The target is a DUF982 domain-containing protein from Chelativorans. Its binding site is a mostly helical surface with adjoining loops, and the binder is an antibody Fv made of a VH and a VL chain.

Target sequence: MKEKRWSEKVSVQGEGDIIFDIVSVRQAAEFLILHWPEAHSGSWKHVHAQTACLDVLEGKRDAEDARRAFLEAAEEAGILSS

Starting design: VH: EVQLVESGGGLVQPKGSLKLSCAASGFLFSLLQMNWVRQAPGKGLEWVARIRTKAKNYVTYYADSVKDRFTISRDDSQSMLYLQMNNLKTEDTAMYYCVRFDLMYWGQGTSVTVSS VL: DIQMTQSPASLSASVGETVTITCRASGNNNNGIAWFQQKQGKSPQLLVYNADYLLDGVPSRFSGSGSGTQYSLKINSLQPEDFGSYYCQHLSIAGLTFGGGTKLEIK

Backbone model:
């Protein structure tokens, strides 16, 4: 899977207070699918962030659009660490 | 290109059974949750069932109207989604759509008619 | 378990008019809603998600708004291709809930 890096990292808190530094669409997709807090899973922002990442990997969307979607979902979930 | 193709619909008697299939292609099916949505003739849309991914232990959810009669399942190796429908009732008559987790992609539907 | 009450059930309008369709959630809804268009004989198509985010390729004459329990879809300057059925939809942890639909017909 291609990395599709974006301009600035996004730091998010995962399970066990582990901090993940997300620097690419691939990393964001993995976090959204595998590490998202269950209490906020399946919201429209969480769903849209996943779609945006898939679109980038298919060449249909700019990586910075996916970064914005990821930030919005992470803010809603209360997991942004910076 | 994302594609979802439903099959297995048909005419069935009340209390009968039918199994629907959905062949998925053009995306990472095994990493995404999936839904069935139905629409009775001339009526609105009704969500039927959802199945999560392997990472979430294939947890399933059902609308109250089909609970204990319908079973959603998936085969990630073949990129297939299924709906086993048992003890069918006339109110189950509908077009059944396979729908991706984000609702961006819908199949063309497969028609189920439950009639004496 | 949130129910969506959509109104009106049907609406007649002329090309060029502006129409508004509303959707009310039965309980607290901090997760925005989506709006779908369905033309006769076709699968539904997503227009708006999270209350006001318009999908790429959807004409800008469509707009969504609302929060909490009250949501609206507005269509400015109706075009012939806009006639059909519209559904609001709420996403919950346990599944999806659709409104009853609005049939938009040409006057």
């Amino acid at each position: 899977m291609k990395e599709k890096r974006w301009s600035e990292k996004v730091s998010v808190q995962g399970e066990g207070d582990i901090i993940f530094d997300i620097v690419s669409v691939r990393q964001a997709a993995e976090f959204l699918i595998l590490h998202w807090p269950e209490a906020h899973s399946g919201s429209w922002k969480h769903v849209h962030a996943q779609t945006a990442c898939l679109d980038v990997l298919e060449g249909k969307r700019d990586a910075e659009d996916a970064r914005r979607a990821f930030l919005e979902a992470a803010e809603e979930a209360g997991i942004l660490s910076s | 290109e994302v594609q979802l193709v439903e099959s297995g619909g048909g005419l069935v008697q009340p209390k009968g059974s039918l199994k629907l299939s959905c062949a998925a292609s053009g995306f990472l099916f095994s990493l995404l949750q999936m839904n069935w949505v139905r629409q009775a003739p001339g009526k609105g849309l009704e969500w039927v069932a959802r199945i999560r991914t392997k990472a979430k232990n294939y947890v399933t959810y059902y609308a109250d109207s089909v609970k204990d009669r319908f079973t959603i399942s998936r085969d990630d190796s073949q990129s297939m989604l299924y709906l086993q429908m048992n003890n069918l009732k006339t109110e189950d008559t509908a077009m059944y759509y396979c729908v991706r987790f984000d609702l961006m992609y819908w199949g063309q539907g497969t028609s189920v008619t439950v009639s004496s | 378990d949130i129910q969506m009450t959509q109104s009106p059930a049907s609406l007649s309008a002329s090309v060029g008019e502006t129409v508004t369709i509303t959707c009310r959630a039965s309980g607290n809804n901090n997760n925005g809603i989506a709006w779908f268009q369905q033309k006769q004989g076709k699968s539904p198509q997503l227009l708006v998600y999270n209350a006001d985010y318009l999908l790429d390729g959807v004409p800008s004459r469509f707009s969504g708004s609302g929060s909490g329990t009250q949501y609206s879809l507005k269509i400015n300057s109706l075009q012939p291709e806009d006639f059909g059925s519209y559904y609001c939809q709420h996403l919950s942890i346990a599944g999806l809930t659709f409104g009853g639909g609005t049939k938009l017909e040409i006057k």

All structures and outcomes here are computed predictions, not measurements. Numbering runs sequentially along each chain. Binder residues carry a VH or VL label, and unlabelled residues belong to the target.

With VH L103F + VL I93Q, the predicted interface becomes stronger than the starting design's. VH Leu103 rests against Trp44, whereas the phenylalanine only grazes it. VL Gln93 comes within reach of Glu38, Ser41 and Gly42, where isoleucine has no lasting contact. Glutamine may suit that polar stretch, but such light contacts explain little. Both mutations are kept.

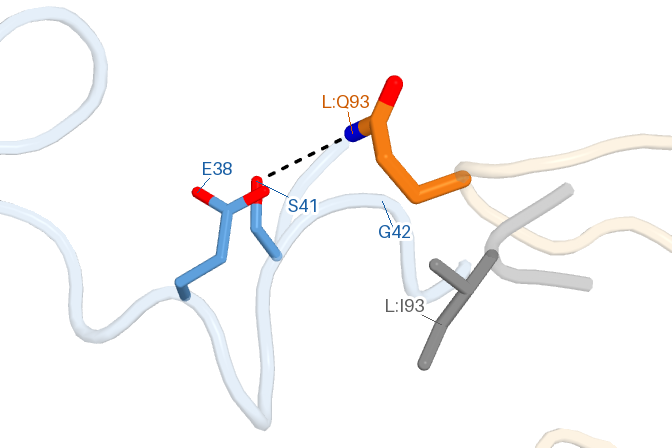
VL I93Q near Glu38, Ser41 and Gly42, with the old side chain gray, the new one orange and target residues blue. Dashes in these pictures mark polar contacts in a single prediction; the text counts only contacts that most of the models share.

Against the best design so far, VH L32R + VH F101I likely wins on predicted binding. VH Arg32 preserves leucine's contact with Leu54 and adds salt bridges to Asp55 and Glu58, so its long stem and positive tip seem to match this patch. VH Ile101 holds Val47 but gives up Gln50 and Leu54. Nearby, the backbones of VH Gly26 and VH Leu28 gain hydrogen bonds to Lys60 and Glu58, respectively, while VH Leu31 leaves Ile33. The pair carries forward and shares the credit.

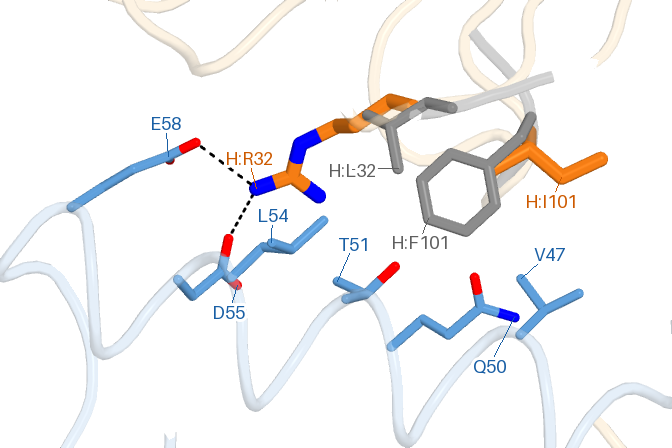
VH L32R + VH F101I with Val47, Gln50, Leu54, Asp55 and Glu58.

Variant VH D102E + VL N31L has sharply lower predicted affinity than the best design so far. The longer glutamate still touches Thr51 but loses aspartate's hydrogen bond to it. Likewise, VL Leu31 stays against Ser43 without asparagine's bond to the Trp44 backbone. Either lost bond could matter.

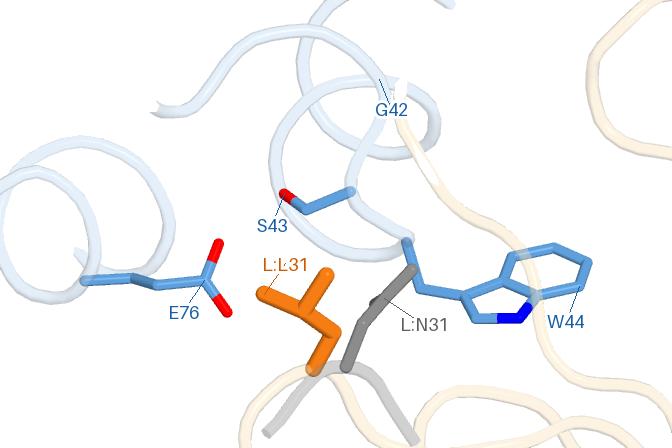
VL N31L beside Gly42, Ser43 and Trp44.

Under VH L28T + VL N30G, the modelled interface becomes neither stronger nor weaker. VH Thr28 keeps the backbone bond to Glu58 and trades packing against Met1 and Glu58 for a further hydrogen bond to that glutamate, plausibly an even exchange. VL position 30 has no stable contact either way. Neither mutation is kept.

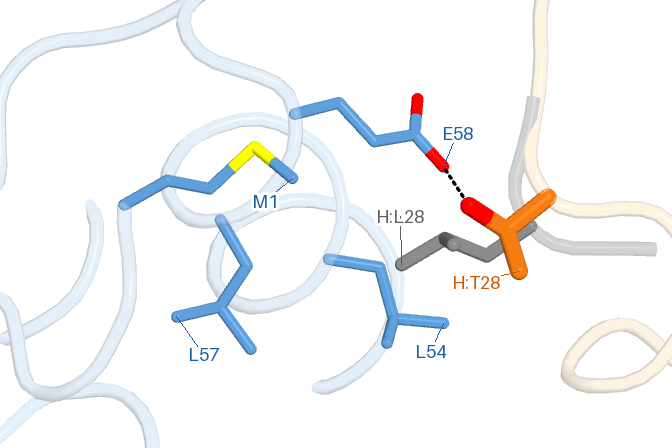
VH L28T among Met1, Leu54, Leu57 and Glu58.

Against the best design so far, VH L28Y + VH D102H likely loses heavily on predicted binding. The variant cannot be placed reliably on the target, so its contacts are unknown. Rings replace the leucine against Met1 and Glu58 and the aspartate bonded to Thr51, and either might fit poorly.

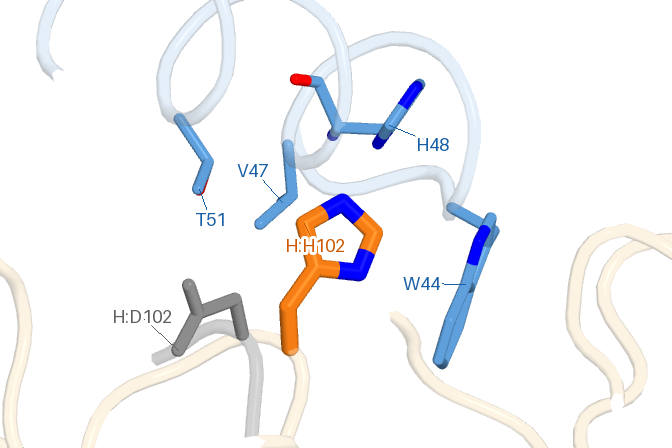
VH D102H with Trp44, Val47, His48 and Thr51.

For VH D102M + VL N50R, computed affinity falls steeply. Again, no dependable binding arrangement emerges. Methionine is a poor substitute for aspartate as a hydrogen-bond partner for Thr51. The arginine replaces an asparagine lying against Trp44 and Lys45, so charge repulsion may also contribute.

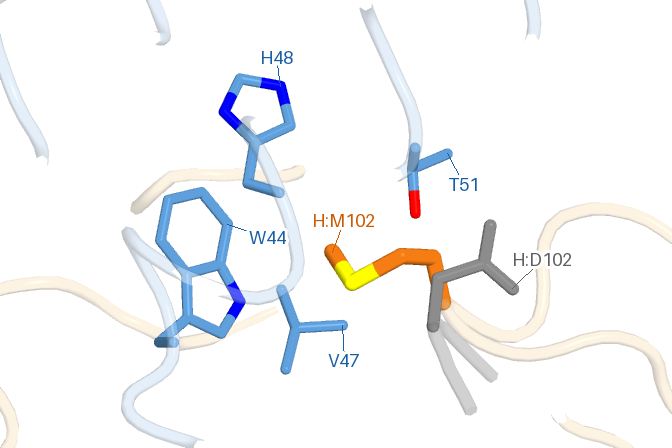
VH D102M with Trp44, Val47, His48 and Thr51.

With VL I33V + VL L96T, the predicted interface becomes stronger. VL position 33 only brushes Trp44 before and after, and VL position 96 has no persistent target contact. Elsewhere, the VL Gly32 backbone recovers a hydrogen bond to Trp44 seen in the starting design, while VL Asn50 lets go of Lys45. The smaller side chains may help indirectly, by letting the loops settle differently. Both mutations carry forward.

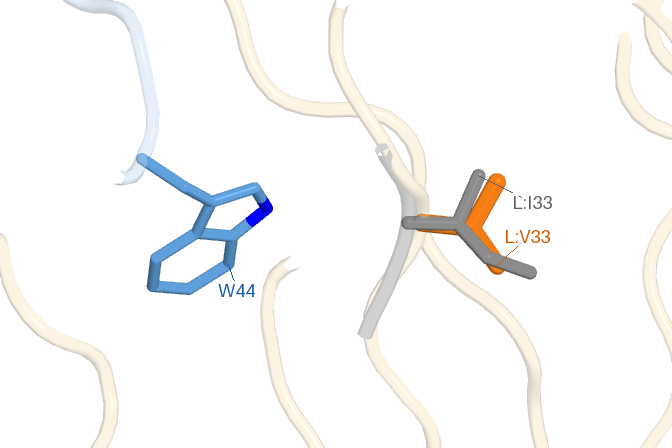
VL I33V near Trp44.

Against this new best design so far, VH A55V + VH R100A is expected to lose badly on binding. Beforehand, VH Ala55 merely skims Ile33 and Leu34, as VH Arg100 does Thr51 and Asp55. Afterward, the binder's placement is uncertain. Those faint contacts don't explain the drop, though a change in loop shape might.

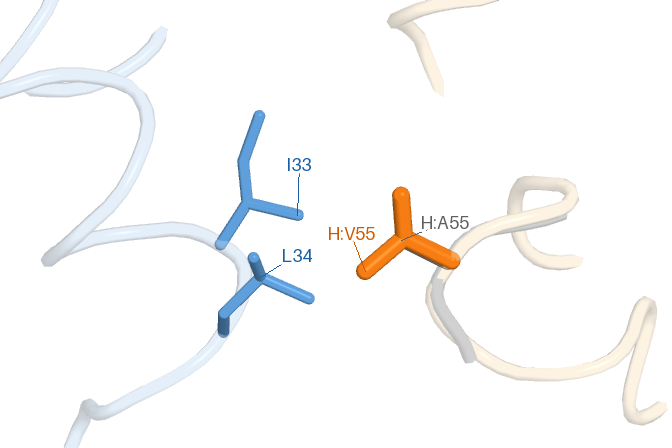
VH A55V near Ile33 and Leu34, with the variant overlaid on the earlier design's pose.

Variant VH I101M + VL G32K roughly matches the best design so far in predicted affinity. Methionine covers Val47 as isoleucine does, suggesting that either aliphatic side chain will serve. VL Lys32 loses the backbone bond to Trp44, while VL Asn50 regains contact with Lys45. The pair is not adopted.

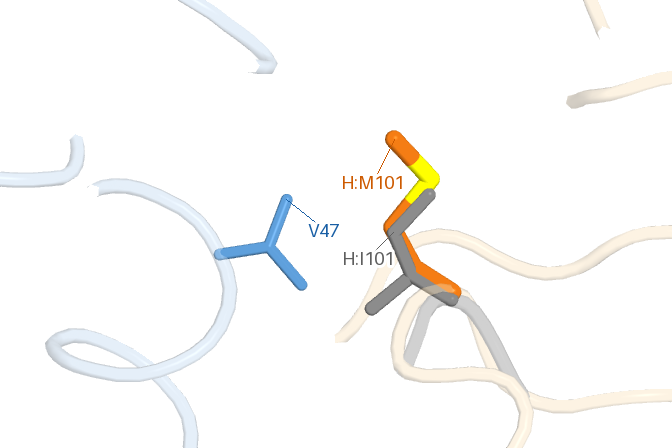
VH I101M beside Val47.

Under VH K56Y + VL L91Y, the modelled interface becomes much weaker. Both tyrosines gain contacts: VH Tyr56 lies against Ile33 and bonds to its backbone, where lysine hardly reaches, and VL Tyr91 spreads from Trp44 onto Ser43 and Val47. However, VH Asp102 loses its bond to Thr51, and VL Asn31 loses its hold on Ser43 and the Trp44 backbone. The added bulk may displace contacts worth more than those it creates.

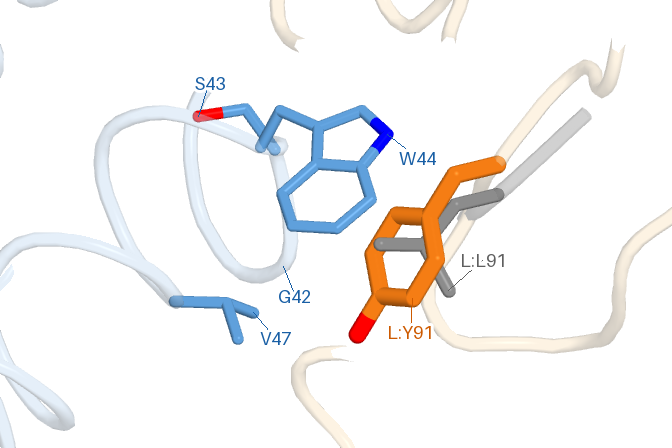
VL L91Y with Gly42, Ser43, Trp44 and Val47.

Against the best design so far, VH L31V + VH I101Y likely loses on predicted binding. VH Val31 still meets Leu54, and VH Tyr101 reaches Gln50 as well as Val47. VL Leu91 also picks up Val47, but the VL Gly32 bond to Trp44 disappears. Since that bond is also lost in an earlier tie, the contacts leave the cause unclear.

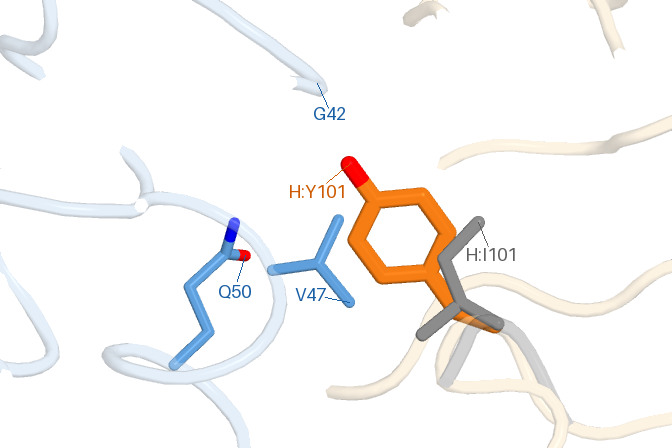
VH I101Y with Gly42, Val47 and Gln50.

With VL G32I + VL A34F on the binder, expected affinity drops drastically. The original small residues sit right at Trp44, glycine bonding through its backbone and alanine nestling against it. The variant has no trustworthy bound structure, perhaps because the larger side chains leave too little room for the tryptophan.

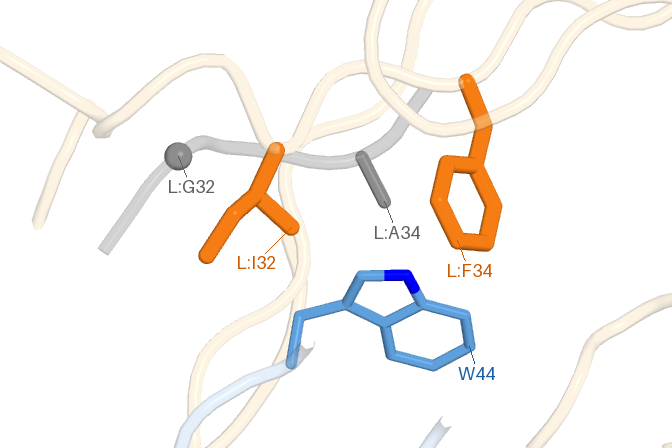
VL G32I + VL A34F around Trp44.

Under VH L28I + VH R32T, the predicted interface becomes far weaker. Short, neutral VH Thr32 loses the salt bridges to Asp55 and Glu58 and scarcely reaches Leu54. VH Ile28 still touches Glu58 but loses the backbone bond to it and the contact with Met1, and VL Tyr53 loses a hydrogen bond to Glu72. New contacts, including a salt bridge from VH Arg100 to Asp55, apparently cannot compensate.

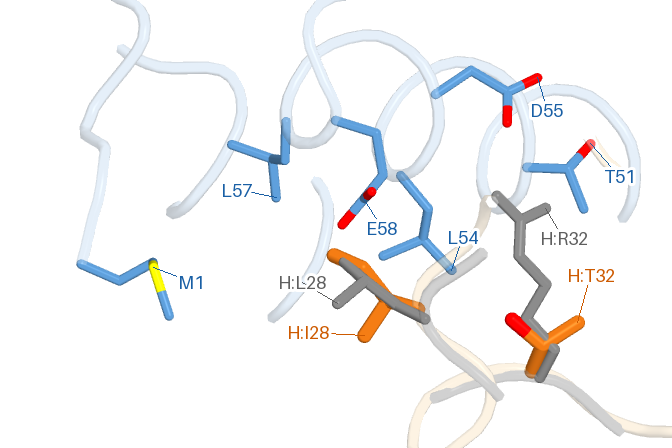
VH L28I + VH R32T with Met1, Leu54, Asp55 and Glu58.

Against the best design so far, VL N50Y + VL Q93N likely loses on computed binding. VL Tyr50 adds Lys45 to the existing Trp44 contact, VL Asn93 adds Ser41 to Gly42, and VL Leu91 reaches Val47, while the VL Gly32 bond to Trp44 goes. The tyrosine may disturb the fit around Trp44, but its effect is not isolated.

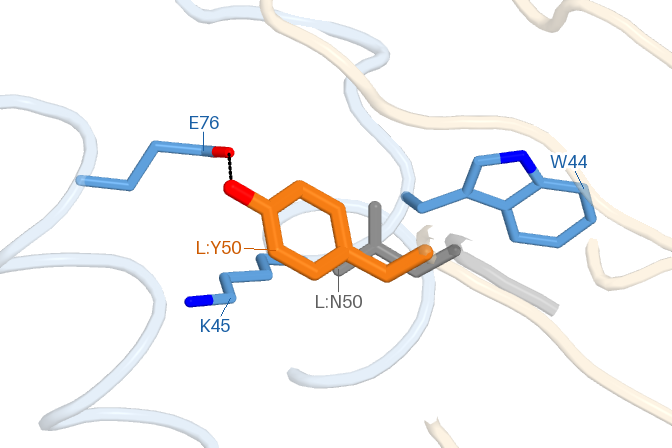
VL N50Y with Trp44, Lys45 and Glu76.

For VL G32R + VL Y53R, predicted affinity is about level with the best design so far. VL Arg32 exchanges the Trp44 bond for bonds to the Ser41 and Gly42 backbones and contact with Ser43, while VL Asn31 releases Ser43 and Trp44. VL Arg53 turns the hydrogen bond with Glu72 into a salt bridge but sits near positively charged Lys45. Gains and costs seem to cancel, and the pair is set aside.

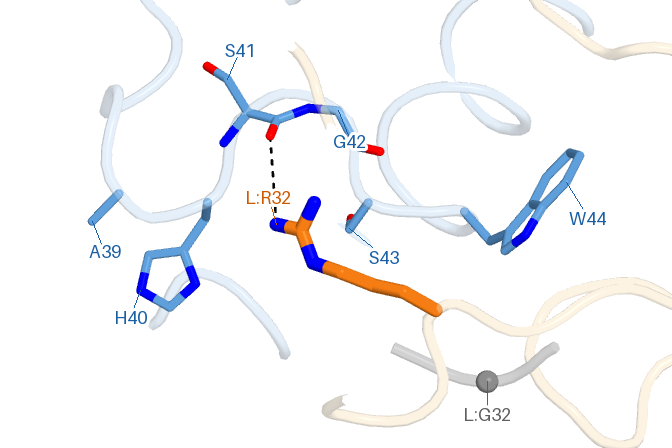
VL G32R alongside Ser41, Gly42, Ser43 and Trp44.

With VH F27H + VL Y49F, the modelled interface stays about as strong. VH position 27 remains on the fringe of Glu58 and Lys60. VL Phe49 still lies against Trp44 and His48 but lacks tyrosine's hydrogen bond to His48, and the VL Tyr53 bond to Glu72 also goes. At VL position 49, the ring may matter more than the hydroxyl. Neither mutation is retained.

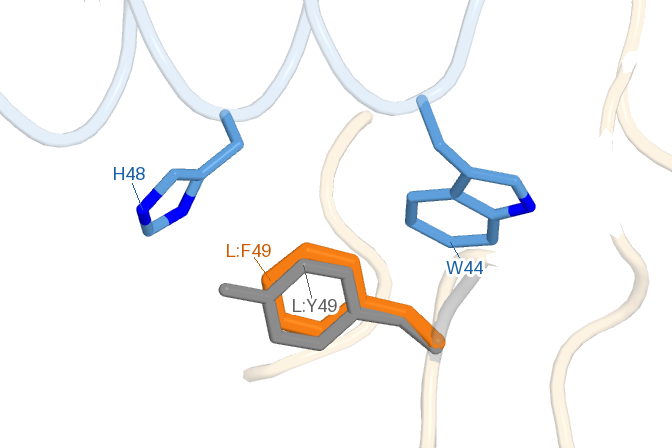
VL Y49F beside Trp44 and His48.

The best design overall carries VH L32R + F101I + L103F and VL I33V + I93Q + L96T. It is predicted to bind far better than the start, and its interface is modelled with confidence.

Final design: VH: EVQLVESGGGLVQPKGSLKLSCAASGFLFSLRQMNWVRQAPGKGLEWVARIRTKAKNYVTYYADSVKDRFTISRDDSQSMLYLQMNNLKTEDTAMYYCVRIDFMYWGQGTSVTVSS VL: DIQMTQSPASLSASVGETVTITCRASGNNNNGVAWFQQKQGKSPQLLVYNADYLLDGVPSRFSGSGSGTQYSLKINSLQPEDFGSYYCQHLSQAGTTFGGGTKLEIK

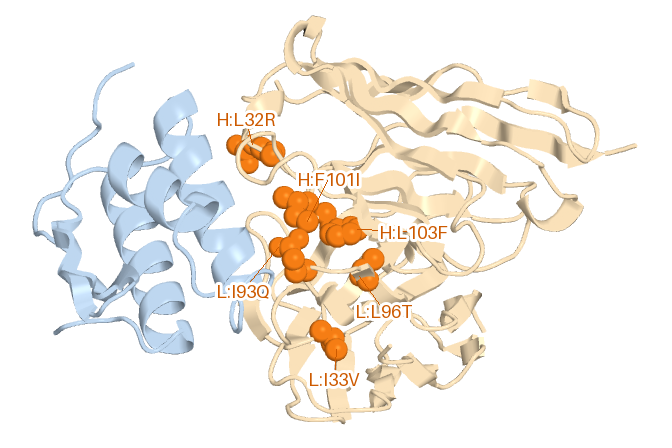
The whole final complex, with the target pale blue, the binder pale orange and side chains that differ from the start as orange spheres.

So what does this target want? The predictions favor a close fit around Trp44, with small VL Ala34, an aromatic ring at VL position 49, compact VL Asn50, and hydrophobic VL Leu91 and VH Phe103, which rests against the tryptophan in the final model. VL Asn31 and VL Gly32 supply hydrogen bonds there, although variants with lysine or arginine at VL position 32 hold their own.

Farther along the helix, they favor isoleucine or methionine at VH position 101 for Val47, aspartate at VH position 102 for Thr51, and arginine at VH position 32 to cross Leu54 and meet Asp55 and Glu58. Backbone bonds from VH Gly26 and VH Leu28 complete that end of the site.

Because the mutations come in pairs, the warnings are tentative. The predictions argue against replacing VH Asp102, VH Arg32 or VH Arg100, and against large aromatic rings at VH position 101 or VL positions 34, 50 and 91, even where a ring would touch more of the target.